Researcher: A lone tryptophan stands out at this site on the glutamate-tRNA ligase of Merdimmobilis hominis, among helices and a proline-containing loop. The binder is a 69-residue minibinder.

Target: MDFFDQLPEYETALYVHKKMKTTEEIALDSLKACLPVLETLPVWEETAIHDSMMALVEEKGIKNGQMLWPLRTALSGKPTSPGGAIELADILGREESIRRINKGIELLEKC

Starting binder: SNEDEEDDGYDQEIIDRHMRLIDKVIEKPNPSTQPVVDYMKKEGYSDKQIKKVVDFMLDQMEYLRKMAQ

Computed backbone of the complex, before any changes:
Amino acid sequence: MDFFDQLPEYETALYVHKKMKTTEEIALDSLKACLPVLETLPVWEETAIHDSMMALVEEKGIKNGQMLWPLRTALSGKPTSPGGAIELADILGREESIRRINKGIELLEKC
Amino acid sequence: SNEDEEDDGYDQEIIDRHMRLIDKVIEKPNPSTQPVVDYMKKEGYSDKQIKKVVDFMLDQMEYLRKMAQ
């Protein structure tokens, strides 16, 4: 199954990464924070998505991996993916990216 | 050393930027880090930056190998 066409089923353990300093709680906070930024981004393109996410990381005072790893995980549902968070968001488009982020939030809130 | 600072934003942003190439290389039957190393050298990254990406790749190769058992 191509994950671009359909998000695979996955376990929230994928969000946890020791070297990225992510926990399920941190991942949930990061996904919730990125939603309003991505929903209101004036233009949907790789540079704009990247810059908005890096600005959000700075504003929250977290590490890049604490944003980028949860985002990549939500968008792909896989332990590795044919693109990082920013590239996947660009390819999937705004609406599908937001749908997958919301799904990730839903899964993490059940924990 | 400030391992948190080396794992901090800069390294993770670099890994994210190169994930497409990383994924392509890691999924090959005989995976090698060298294509990623060569590409990053051409981009002007330092040896220290490249090593952090290689460390990530090696960790993921090990994970994927275990999952194939």

Modeller: That tryptophan is the target's W69. All structures and changes in binding here are computed, and none is measured. Each variant is compared with the incumbent, the best design so far.

Researcher: What does D59A do? In the binder's third helix, D59 forms a salt bridge with the target's K19.

Modeller: It ranks worse and has no reliable pose. Alanine cannot pair with lysine, so the lost charge probably matters.

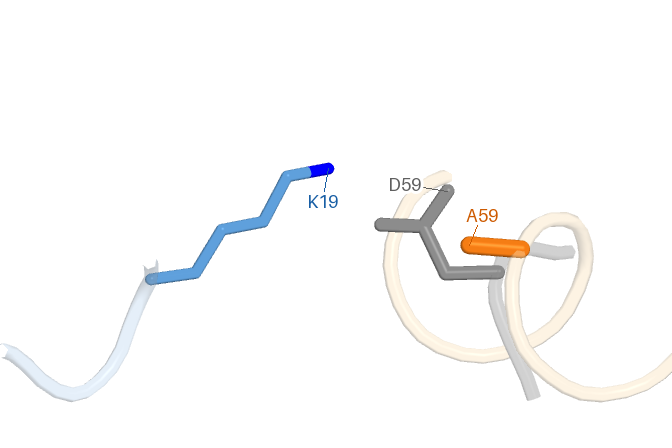
D59A near target K19, with the old side chain gray, the new one orange and target residues blue. Dashes in these pictures mark polar contacts in a single prediction; only those that persist from model to model count as bonds in the text.

Researcher: And E13R? This first-helix glutamate hydrogen-bonds to the target's H50.

Modeller: The mutation is predicted to weaken binding, and the pose becomes uncertain. Arginine probably cannot replace glutamate as a hydrogen-bond acceptor.

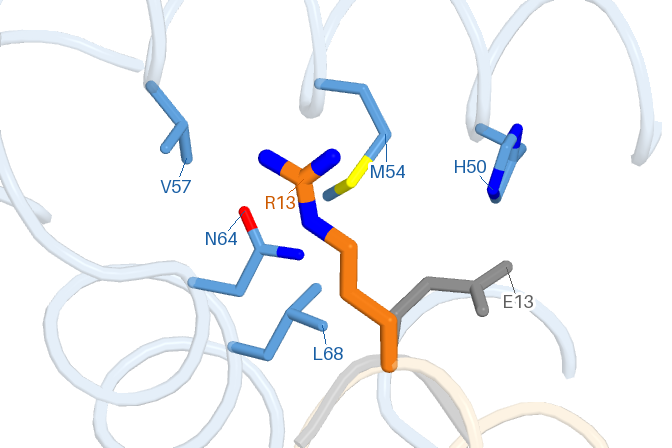
E13R with target H50, M54 and L68.

Researcher: D7N changes a loop residue that grazes the target's K21.

Modeller: It ranks about the same. N7 has no lasting contact, so that marginal touch seems dispensable.

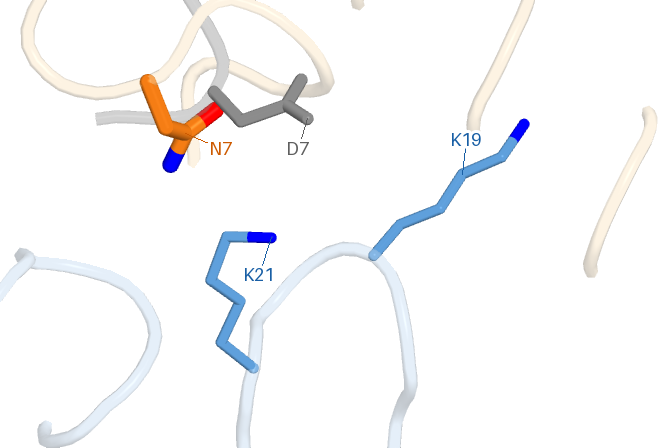
D7N with target K19 and K21.

Researcher: What about D4N, in the same loop? D4 only brushes the target's K63.

Modeller: The ranking holds level. The asparagine finds no steady partner, and this charge appears to contribute little.

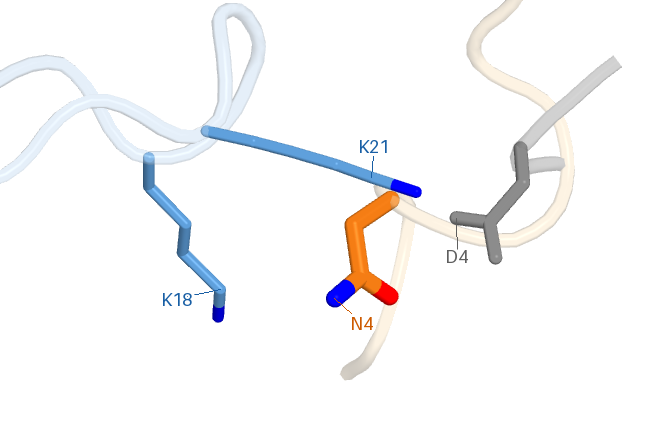
D4N with target K18 and K21.

Researcher: D23R alters a first-helix aspartate that hydrogen-bonds to the target's T80 and S81 backbone, and lies against S81 and P82.

Modeller: Weaker binding is predicted, with no dependable pose. A short carboxylate suits hydrogen-bond donors on that loop, while a long, positive side chain likely does not.

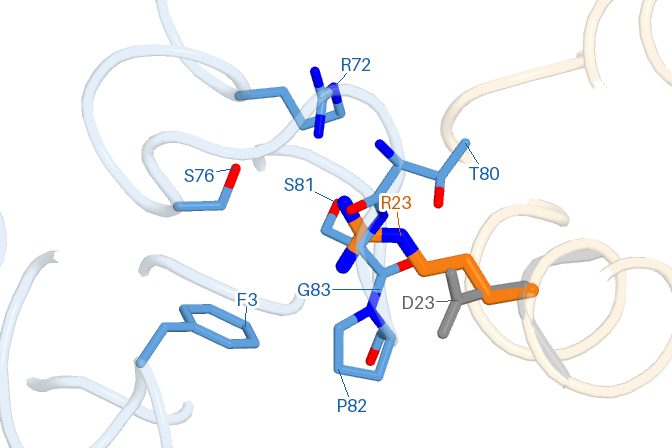
D23R with target T80, S81 and P82.

Researcher: How does M19W fare? The binder's M19, also in the first helix, nestles against the target's R72, S81, G83 and G84.

Modeller: It ranks worse, and its placement is unclear. Flexible methionine can follow the glycine-lined surface, where a rigid indole may be too bulky.

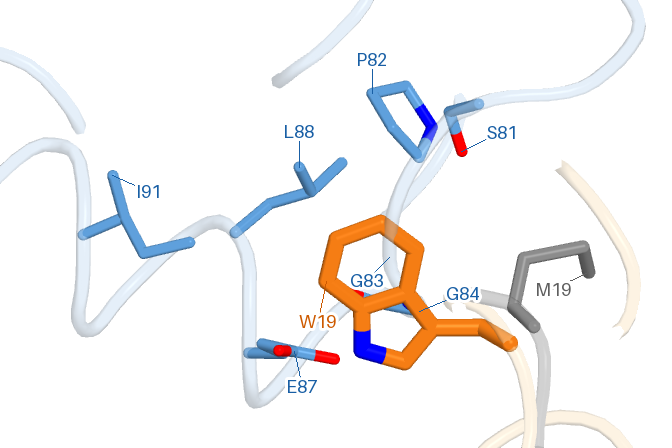
M19W with target S81, G83 and G84.

Researcher: D4Y puts a ring at the loop position that skims the target's K63.

Modeller: Predicted binding is essentially unchanged. Y4 makes no steady contact. Hydrogen bonds appear elsewhere, from binder Y10, Q12 and Q60 to target K19, N64 and H17 respectively, without improving the rank.

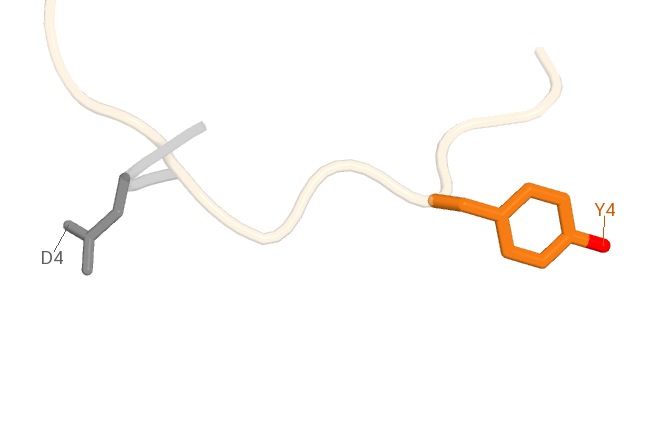
D4Y, with no target residue close enough to draw.

Researcher: And D16S? From the first helix, D16 touches the target's L68, G84 and A85 and hydrogen-bonds to the A85 backbone.

Modeller: This variant ranks worse and lacks a trustworthy pose. Aspartate suits exposed backbone amides at the start of a helix, and serine is probably too short or too weak an acceptor. The starting design remains the incumbent.

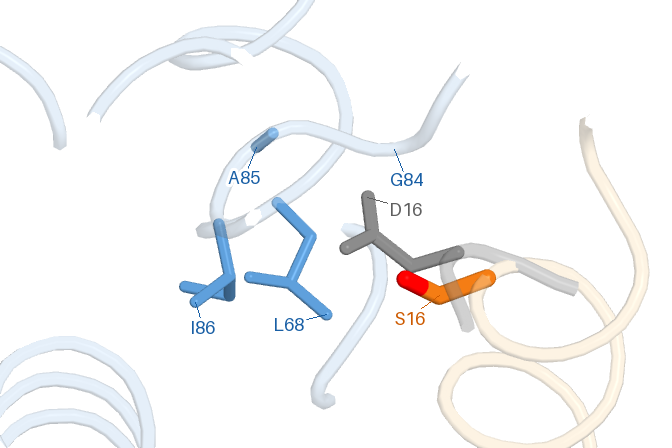
D16S with target G84, A85 and I86.

Researcher: Y10A trims a loop tyrosine that has no steady target contact.

Modeller: It ranks far better and becomes the incumbent. A10 has no steady contact either, but binder Q12 gains a hydrogen bond to the target's G65 backbone, while binder E13 and I15 meet target L68 and M20 respectively. Removing the ring may let the first helix settle closer.

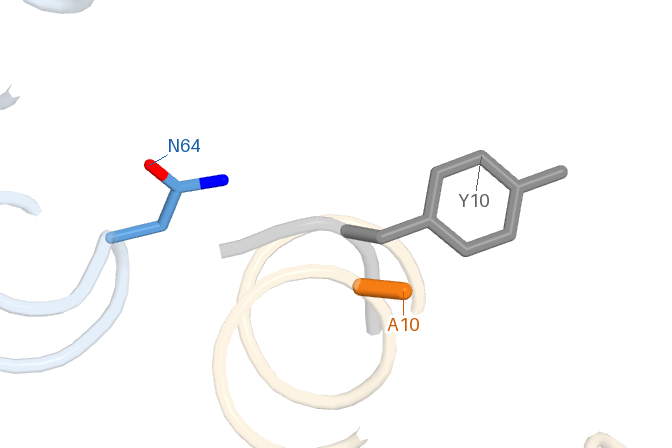
Y10A with target N64.

Researcher: What about Q12A in that helix? Q12 now hydrogen-bonds to the backbone of target K19 and G65, and rests on M20 and G65.

Modeller: The mutation is predicted to strengthen binding and is carried forward. A12 sits against the target's N64. Since giving up hydrogen bonds helps, a close fit may matter more here.

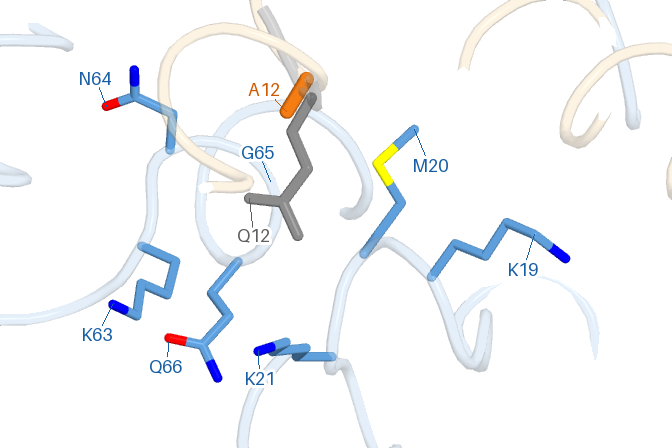
Q12A with target K19, M20, N64 and G65.

Researcher: Then A12V enlarges the alanine that touches the target's N64.

Modeller: That ranks worse, so alanine stays. Valine reaches target M20, N64, G65 and L68, but its branched side chain may crowd the spot, and it is less suited to helices.

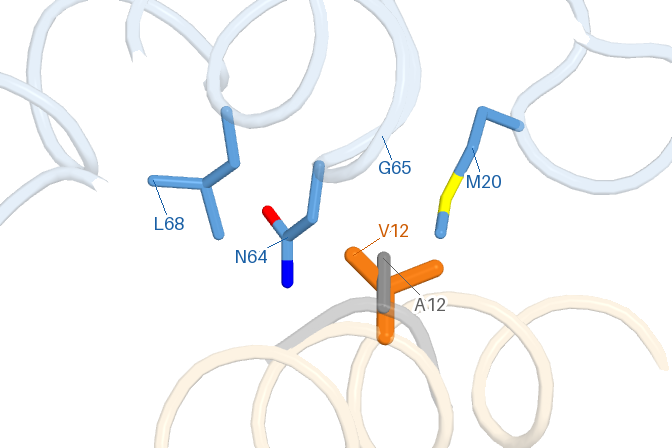
A12V with target M20, N64, G65 and L68.

Researcher: Does I14L matter? This first-helix isoleucine has no regular contact with the target.

Modeller: It ranks better, giving a new incumbent. L14 also stays off the target, but binder A10 now touches target K19 and M20 and forms a backbone-to-backbone hydrogen bond with K19. The effect seems indirect, perhaps reflecting leucine's greater preference for helices.

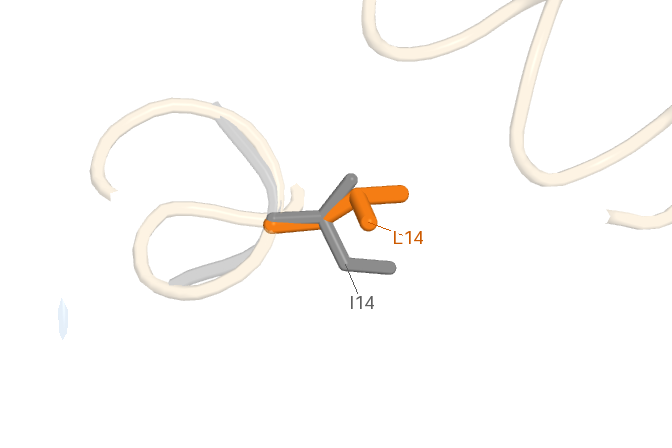
I14L, with no target residue close enough to draw.

Researcher: F56H changes the third-helix phenylalanine lying against the target's H17, M20 and W69.

Modeller: Binding is predicted to weaken greatly. H56 retains only W69. Binder L64 gains target T80, but binder M19 loses it, and A10 loses its hydrogen bond and its contact with target M20. A smaller, polar ring probably covers this hydrophobic patch poorly.

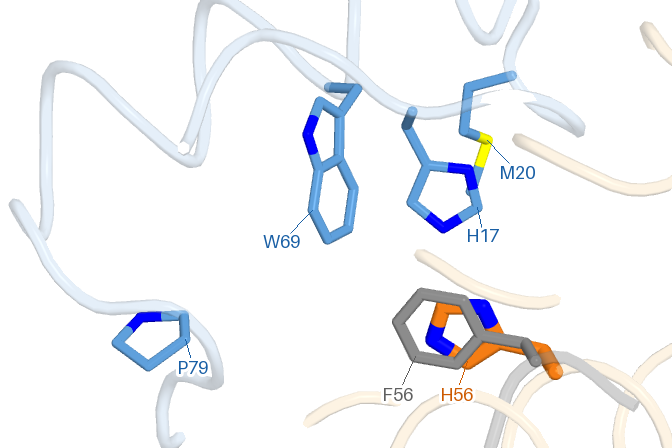
F56H with target H17, M20 and W69.

Researcher: And E27L, at a first-helix position with no steady target partner?

Modeller: The rank hardly moves. L27 grazes the target's T80, which binder I26 and L64 now touch too. Binder M19 loses target R72 and T80, and A10 loses its hydrogen bond, so gains and losses may cancel.

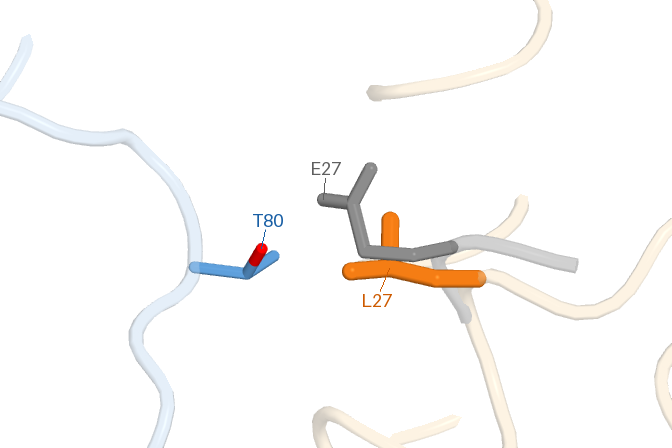
E27L with target T80.

Researcher: What happens with A12F? In the incumbent, A12 contacts the target's M20 and N64.

Modeller: It ranks far worse. The ring reaches target M20, G65, L68 and W69, and binder I26 meets target T80, but A10 loses its hold on target K19 and M20. The bulk likely props the helix away, consistent with alanine outranking glutamine and valine.

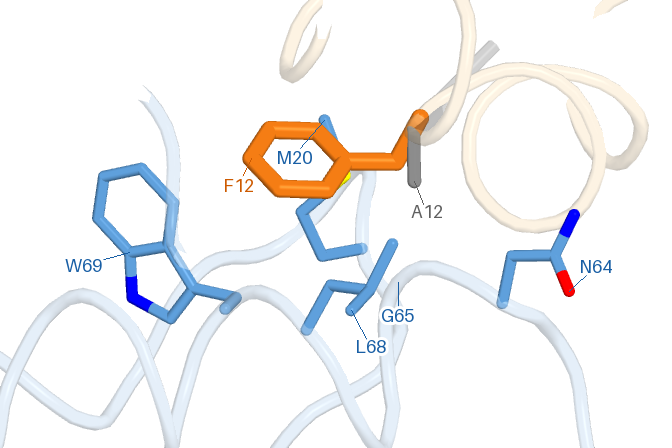
A12F with target M20, G65, L68 and W69.

Researcher: R20L replaces a first-helix arginine that leans on the target's P82 and forms a salt bridge with its E87.

Modeller: There is little predicted change. Leucine keeps the P82 contact, while the salt bridge and binder A10's contacts disappear. The contacts don't explain why those losses cost so little.

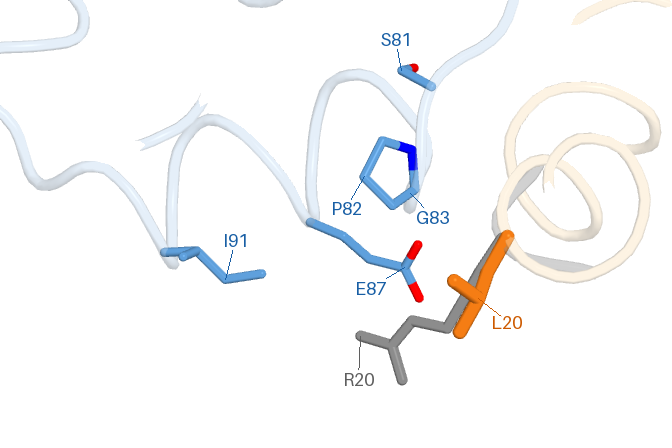
R20L with target P82 and E87.

Researcher: And E27R, reversing the charge of that first-helix glutamate with no steady partner?

Modeller: It ranks level with the incumbent. R27 finds no stable contact either, so the position appears tolerant.

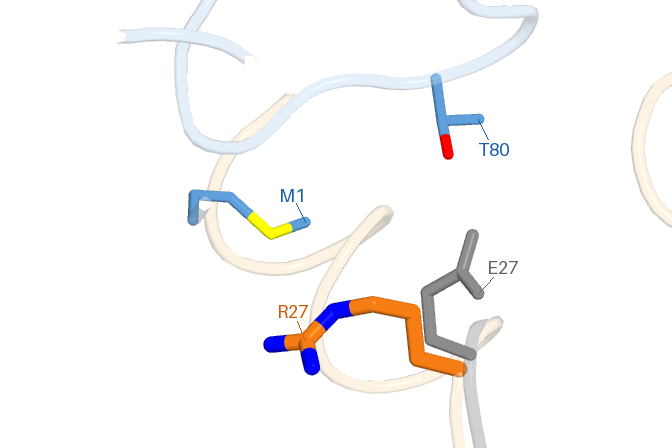
E27R with target M1 and T80.

Researcher: Which design ranks best overall?

Modeller: The one carrying Y10A+Q12A+I14L. It ranks far better than the start, and its interface is predicted with confidence.

Final binder: SNEDEEDDGADAELIDRHMRLIDKVIEKPNPSTQPVVDYMKKEGYSDKQIKKVVDFMLDQMEYLRKMAQ

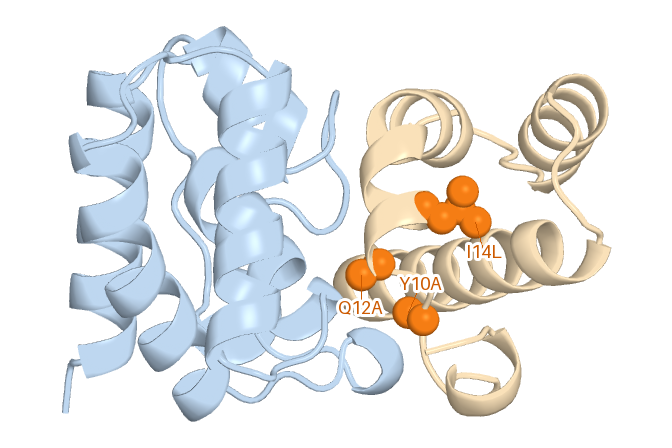
The final complex, with the target pale blue, the binder pale orange and side chains that differ from the start as orange spheres.

Researcher: So what does this target want from a binder?

Modeller: The predictions favor a first helix that sits close, with acidic side chains at binder E13 for target H50, at D16 for the backbone of target A85 and I86, and at D23 for target T80 and S81. Between them, flexible M19 fits along the target's glycines. On the binder's third helix, they favor a hydrophobic ring at F56 against target M20 and W69, and an acid at D59 for target K19. Binder Q60, Y63 and L64 also meet the target around P79, though no variant tests them.

Small alanines are preferred at binder positions 10 and 12, and leucine at 14, while positions 4, 7, 20 and 27 tolerate the mutations tried. The things to avoid are bulk at 12 or 19, a polar ring at 56, and removing or reversing the charge at 13, 16, 23 or 59.